Designing a minibinder against RsfS

The target is RsfS, the ribosomal silencing factor of Helcobacillus massiliensis.

Target sequence: MSIPQESIDMARVAGQAATDRLAENVIALDVSEQLAITDIFVIASADSERQVSAVCNGIEQDMHKAGYKLKRREGESDARWILMDFTDIVVHVQHAEDREFYALDRLWRDAPVIDLQLDDGRPAHH

The site spans a hydrophobic strand surface, neighboring loops with acidic residues, and a helical stretch rich in aromatics. An 88-residue minibinder meets it mainly through its first two helices.

Starting binder: SRRVRVIAEGFVALALILARRIRERSGPGEADEHIEQAKRLLDRLVEAQELTPEERAYMRQLRERAKDALDARMPPEEFRERFRDVLQ

Predicted complex (target, then binder):
């Protein structure tokens, strides 16, 4: 079963929002084979709890502008792993430090990667 | 420790999101399969972590609590209350 284009569009907005706020290692994984109720995990990291929160705020803002409503945010206590429920996708923003982030990536190592088409701000010139 | 607390909070938060989605999106007769998928994910998440033996025992116990909540189709508000020790 292929995931809907709207889920891909959502993941692209979330991924670009994270990238615009200088999140690291932004990826999107098609998890629909393992979880029938969830299409995509978008995963990003940042170097501090403050930056984790700022990335999440930016994602919510840009998703809202695109017409995608945040259902819930979870994990706010330490702001080291925040989960944002956008209905068909879940966005994970984690502190860059250590293995919790990479363990999540490892779980879906074999899952199809969604091409996020990110504009990383690289200069158009040399 | 703080590392285990962060892992535990994220783990329970994910389980809660899945529990909510199962209740909201499962059609008639589909919930059992969706619960089993969620339980398999929770198994893999705990086993993928590099933890001390004590941390692993804690996370395995938390996993079983989360599985029981999924099997019971626990409403999200009750789920959050039952795990307030983790979700603070």
């Amino acid at each position: 079963m292929s995931i809907p284009q709207e889920s891909i569009d959502m993941a692209r907005v979330a991924g670009q929002a994270a990238t615009d706020r200088l999140a690291e290692n932004v990826i999107a994984l098609d998890v629909s084979e393992q979880l029938a109720i969830t299409d995509i995990f978008v995963i990003a990291s940042a170097d501090s709890e403050r930056q984790v929160s700022a990335v999440c705020n930016g994602i919510e803002q840009d998703m809202h502008k695109a017409g995608y409503k945040l259902k819930r945010r979870e994990g706010e206590s330490d702001a080291r792993w925040i989960l944002m429920d956008f209905t068909d996708i879940v966005v994970h923003v984690q502190h860059a430090e250590d293995r919790e982030f990479y363990a999540l990536d490892r779980l879906w190592r074999d899952a199809p990667v969604i091409d996020l088409q990110l504009d990383d701000g690289r200069p158009a010139h040399h | 420790s703080r590392r285990v607390r962060v892992i535990a909070e994220g783990f329970v938060a994910l389980a809660l999101i899945l529990a909510r989605r199962i209740r909201e999106r499962s059609g008639p007769g589909e919930a059992d399969e969706h619960i089993e998928q969620a339980k398999r994910l929770l198994d893999r998440l705990v086993e993928a972590q590099e933890l001390t033996p004590e941390e692993r025992a804690y996370m395995r116990q938390l996993r079983e609590r989360a599985k029981d909540a999924l099997d019971a189709r626990m409403p999200p508000e009750e789920f959050r209350e039952r795990f307030r020790d983790v979700l603070q």

Every structure and outcome here is a prediction, resting on a modeled interface and its score rather than on measurement. Each variant makes replacements in the incumbent, the best binder so far, and is compared with it.

1. Problem: How does Glu9→Lys + Ile22→Val + Gln49→Ile fare? Solution: It scores level with the starting design, which stays. Lys9 makes a salt bridge with target Asp78, where Glu9 faced a like charge, but the shorter Val22 loosens its hold on target Ile37. The effects may cancel, or each may be small.

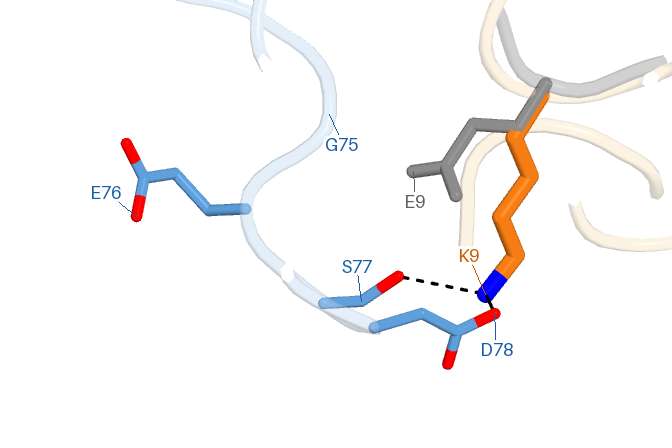
Glu9→Lys beside target Ser77 and Asp78, with the old side chain gray, the new one orange and target residues blue. The close-ups each come from a single predicted structure, whose polar contacts are dashed; some don't hold up in repeat predictions, and the text doesn't count them.

2. Problem: What follows from Arg2→Val + Arg80→Ala + Gln88→Glu? Solution: The score is essentially unchanged, and the incumbent stays. Binder positions 2 and 88 hardly engage the target either way. Ala80 gives up a salt bridge from helix 4 to target Glu74, which therefore seems dispensable.

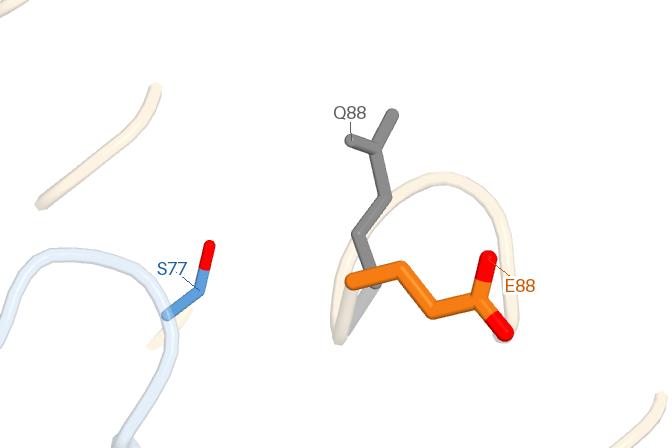
Gln88→Glu near target Ser77.

3. Problem: What does Ile7→Ala do alone? Solution: It brings a predicted gain and becomes the incumbent. In helix 1, Ile7 only grazes target Trp81, whereas Ala7 rests against target Tyr102. The smaller side chain probably lets the helix settle closer to these aromatics.

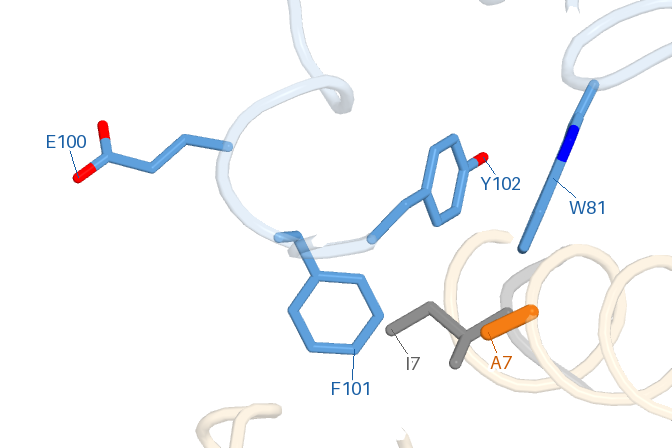
Ile7→Ala with target Trp81, Phe101 and Tyr102.

4. Problem: How does Gly10→Leu + Arg21→Tyr + Leu41→Trp compare? Solution: It scores far below the incumbent and is dropped. Leu10 and Trp41 reach more of the target's hydrophobic surface, but Tyr21 trades a salt bridge with target Asp85 for a hydrogen bond. Binder Arg5 and Val6 also lose target Asp78. Added bulk may pry helix 1 away, though no replacement is isolated.

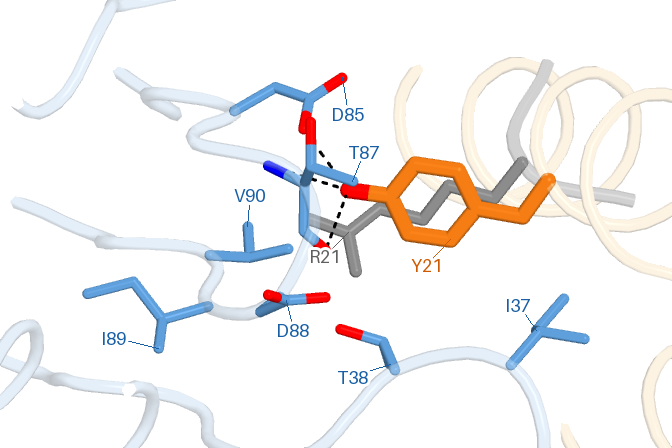
Arg21→Tyr with target Ile37, Asp85 and Thr87.

5. Problem: What comes of Arg5→Tyr + Glu9→Leu + Gln49→Ile? Solution: The score holds steady, and nothing is adopted. The binder loses Arg5's salt bridge to target Asp78 and Glu9's hydrogen bond to target Ser77, while Ile49, in the loop after helix 2, leans on target Phe101. Hydrophobic contact may offset the polar losses.

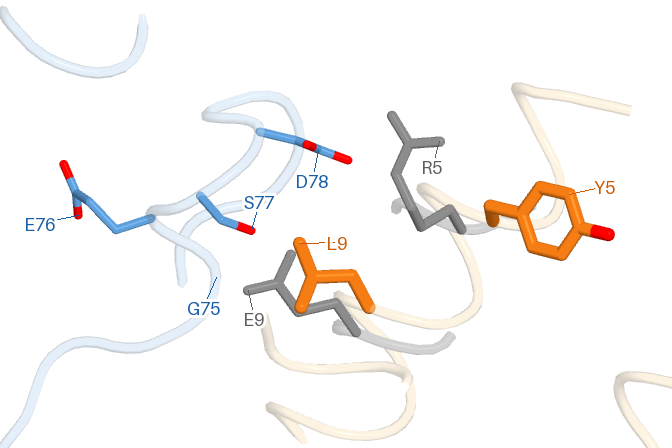
Glu9→Leu and Arg5→Tyr beside target Ser77 and Asp78.

6. Problem: Where does Glu9→Leu + Gly10→Trp + Arg44→Val land? Solution: This is a large predicted loss, so the incumbent stays. Trp10 presses against target Trp81, Leu83 and His92, while Val44 lacks Arg44's hydrogen bond to the backbone of target Leu107. Leu9 was tolerated in variant 5. Both variants that enlarge binder Gly10 fall sharply, suggesting little room there, though each carries other replacements.

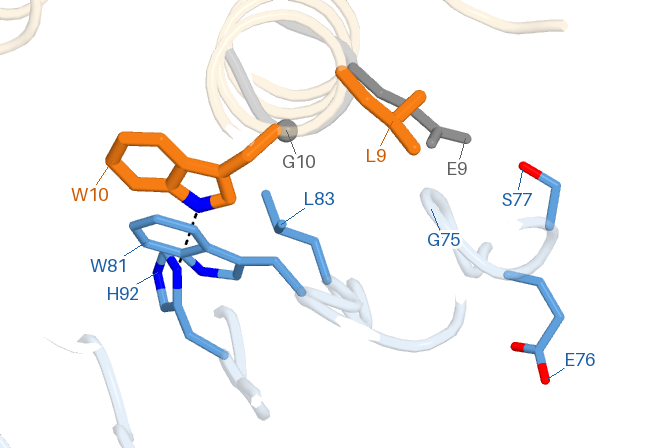
Gly10→Trp and Glu9→Leu with target Ser77, Trp81, Leu83 and His92.

7. Problem: What is the effect of Ala13→Gly + Leu41→Val + Gln49→Phe? Solution: The variant is superior by the score, and all three replacements carry forward. Phe49 lies against target Phe101 and Tyr102, which Gln49 only brushed. Val41 keeps contact with target Leu35 and Trp108, while Gly13 eases off target Glu74 and Leu83. Aromatic packing is a plausible cause, but the credit cannot be divided.

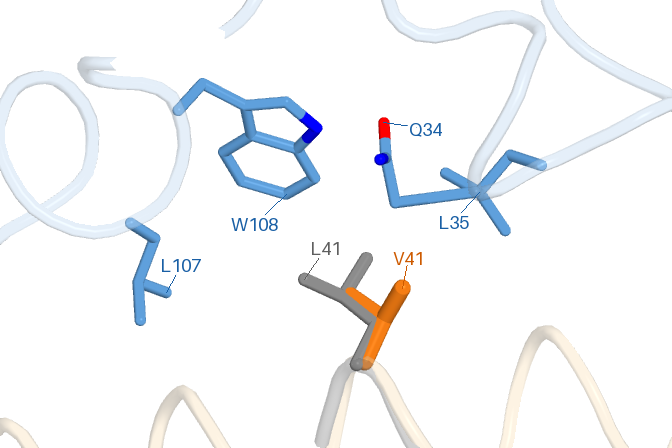
Leu41→Val with target Leu35, Leu107 and Trp108.

8. Problem: How does the binder respond to Arg3→Met + Ile22→Leu + Arg25→Asp? Solution: It scores far below the incumbent, which is retained. Met3 still touches target Phe101 but cannot pair with target Asp98. Asp25 forfeits Arg25's salt bridge to target Asp88 and its hydrogen bonds to the loop backbones. The binder shifts, plausibly because both ends of helix 1 lose their anchors.

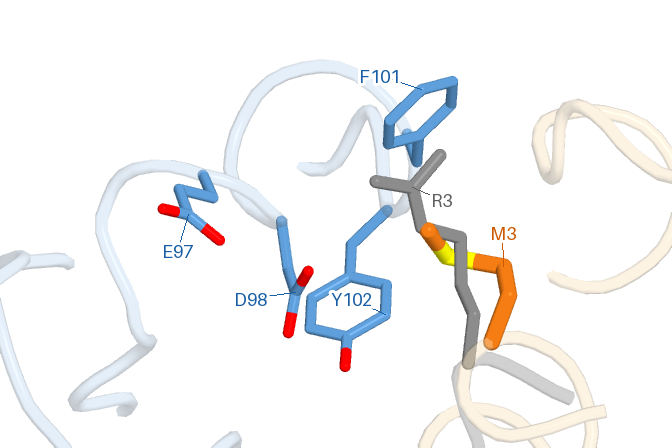
Arg3→Met with target Asp98 and Phe101.

9. Problem: What happens with Arg2→Glu + Glu9→Gln + Val41→Ala? Solution: A predicted loss leaves the incumbent in place. Glu2 pairs with target Arg80 but approaches the like charge of target Glu49, and Gln9 moves its hydrogen bond from target Ser77 to Asp78. Ala41 no longer reaches target Leu35, so it may be too small for this hydrophobic patch.

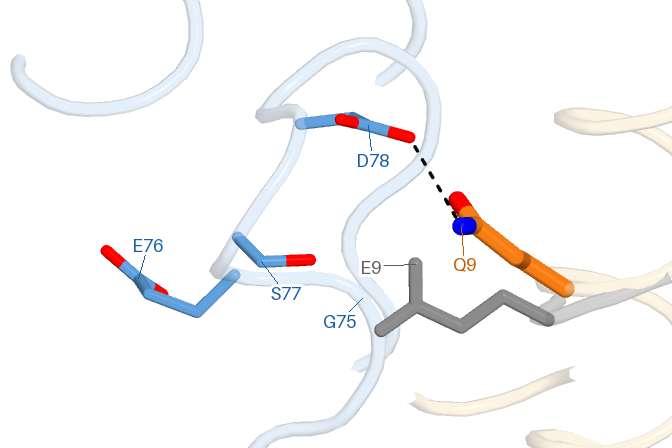
Glu9→Gln beside target Ser77 and Asp78.

10. Problem: How does Arg3→Gly + Ile22→Phe + Arg80→Lys perform? Solution: It is far inferior by the score and is discarded. Gly3 abandons target Asp98 and Phe101, Phe22 only skims target Ile37, and Lys80 loses the bridge to target Glu74. Since that bridge seemed dispensable in variant 2, suspicion falls mainly on removing binder Arg3.

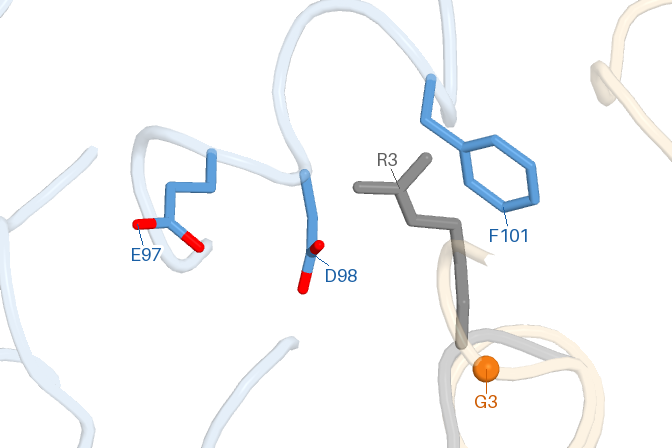
Arg3→Gly with target Asp98 and Phe101.

11. Problem: What does Ala7→Met do alone? Solution: It scores below the incumbent, so Ala7 stays. Met7 still contacts target Tyr102, but binder Leu51 loses target Phe101. With alanine ahead of both isoleucine and methionine, this position appears to favor a small side chain.

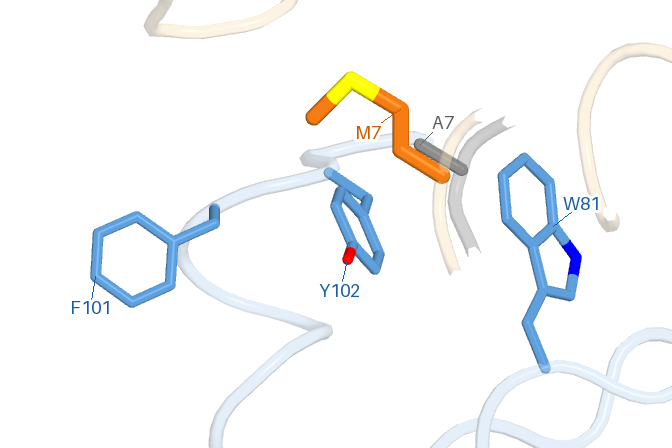
Ala7→Met with target Trp81, Phe101 and Tyr102.

12. Problem: What results from Arg5→Glu + Glu9→Gln + His34→Tyr? Solution: The score barely moves, and the incumbent remains. Glu5 loses the salt bridge to target Asp78, which Gln9 now hydrogen-bonds, and Tyr34 in helix 2 covers target Ala36 and Ile37. As in variant 5, the binder seems able to do without Arg5.

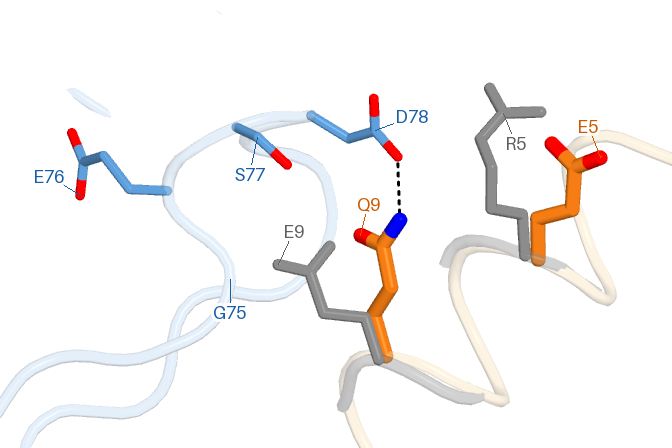
Glu9→Gln and Arg5→Glu beside target Ser77 and Asp78.

13. Problem: How does Arg2→Tyr + Arg20→Trp + Ile22→Trp turn out? Solution: It roughly ties the incumbent and is not kept. Tyr2 and Trp20 preserve contact with target Arg80 and Arg72, respectively, without the like charges, and Trp22 meets target Ile37. Binder Arg21 loses its hydrogen bond to target Thr38, perhaps offsetting any benefit. These positions seem to tolerate bulk.

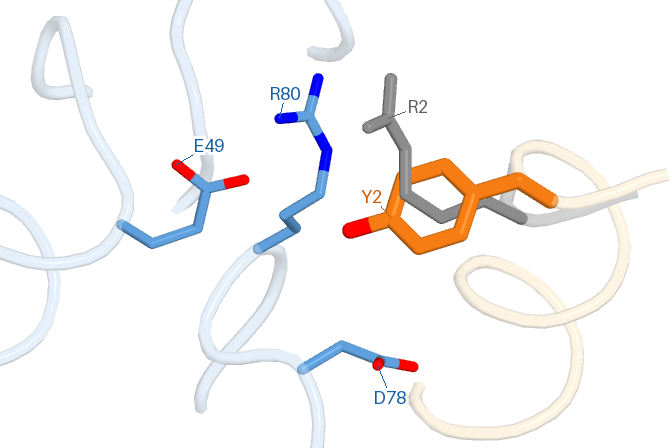
Arg2→Tyr with target Glu49, Asp78 and Arg80.

14. Problem: Where does Arg5→Lys + Glu9→Tyr + Gln37→Asp stand? Solution: It is inferior by the score and is set aside. Lys5 and Tyr9 largely release the target's Ser77–Asp78 loop. In helix 2, the shorter Asp37 loses Gln37's hydrogen bond to the backbone of target Ala36. Because positions 5 and 9 have changed before without a net cost, Asp37 is the likelier cause.

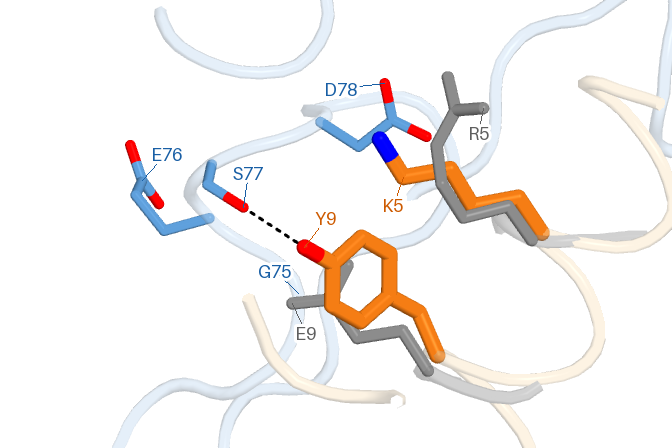
Glu9→Tyr and Arg5→Lys beside target Ser77 and Asp78.

15. Problem: What does Leu18→Ala + Arg21→Gln + Glu24→Asp bring? Solution: The outcome is a predicted loss, and the incumbent holds. Ala18 cannot reach target Leu35, leaving that hydrophobic side chain less covered. Gln21 replaces the salt bridge to target Asp85 with a hydrogen bond, and Asp24 loses a faint touch on target Lys71. Either of the first two could account for the drop.

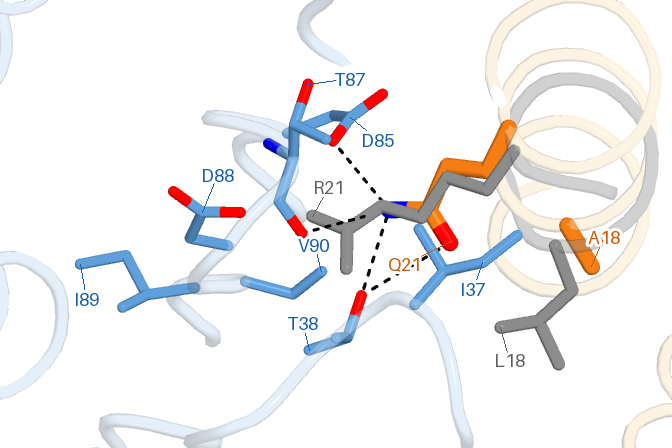
Arg21→Gln and Leu18→Ala with target Ile37, Thr38, Asp85 and Thr87.

16. Problem: How does Glu9→Gln + Arg21→Gln + Glu50→Arg compare? Solution: It scores above the incumbent and takes its place. Arg50 lies against target Phe101, despite the nearby positive charge of target Arg106, while Gln9 only brushes the target's Ser77–Asp78 loop. Gln21 hydrogen-bonds to target Asp85, and binder Arg20 takes over the salt bridge. No replacement is isolated, but Gln21's presence here points toward Ala18 as the trouble in variant 15.

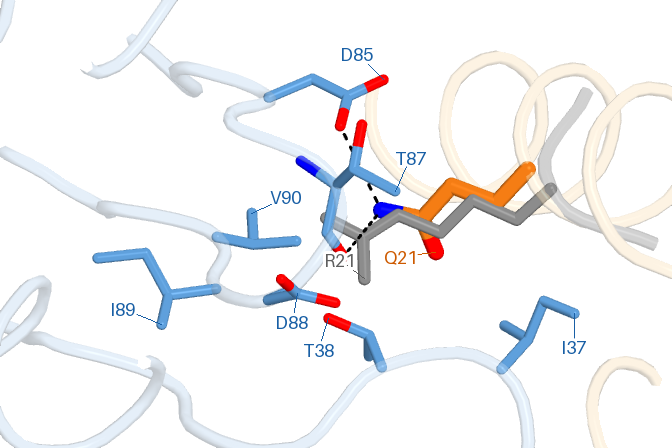
Arg21→Gln with target Ile37, Asp85 and Thr87.

Variant 16 is the best overall, scoring far above the start with a confidently predicted interface. It carries Ile7→Ala + Glu9→Gln + Ala13→Gly + Arg21→Gln + Leu41→Val + Gln49→Phe + Glu50→Arg.

Final binder: SRRVRVAAQGFVGLALILARQIRERSGPGEADEHIEQAKRVLDRLVEAFRLTPEERAYMRQLRERAKDALDARMPPEEFRERFRDVLQ

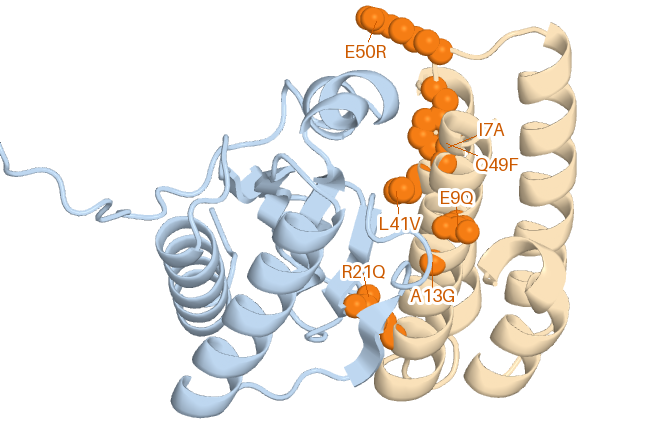
The final complex, with the target pale blue, the binder pale orange and side chains that differ from the start as orange spheres.

For this target, the predictions favor a close-lying first helix, with alanine at binder position 7 and glycine at 10. Binder Leu14 and Ile17 cover the strand surface around target Leu83, while Leu18 and a medium hydrophobic residue at 41 meet target Leu35. The target's aromatic patch, Trp81, Phe101 and Tyr102, appears to suit Phe49 and Arg50 in the binder's loop.

The favored polar contacts come from binder Arg3 beside target Phe101 and Tyr102, Arg25 paired with target Asp88, and Gln37 and Arg44 bonding to the target backbone. Target Asp85 takes an arginine from binder position 20 or 21. Binder positions 2, 5, 9 and 80 seem more permissive.

The predictions argue against bulk at binder positions 7 and 10, alanine at 18 or 41, an acid at 25 or 37, and removing Arg3. Only the preference at position 7 rests on single replacements; the rest is inferred from combinations.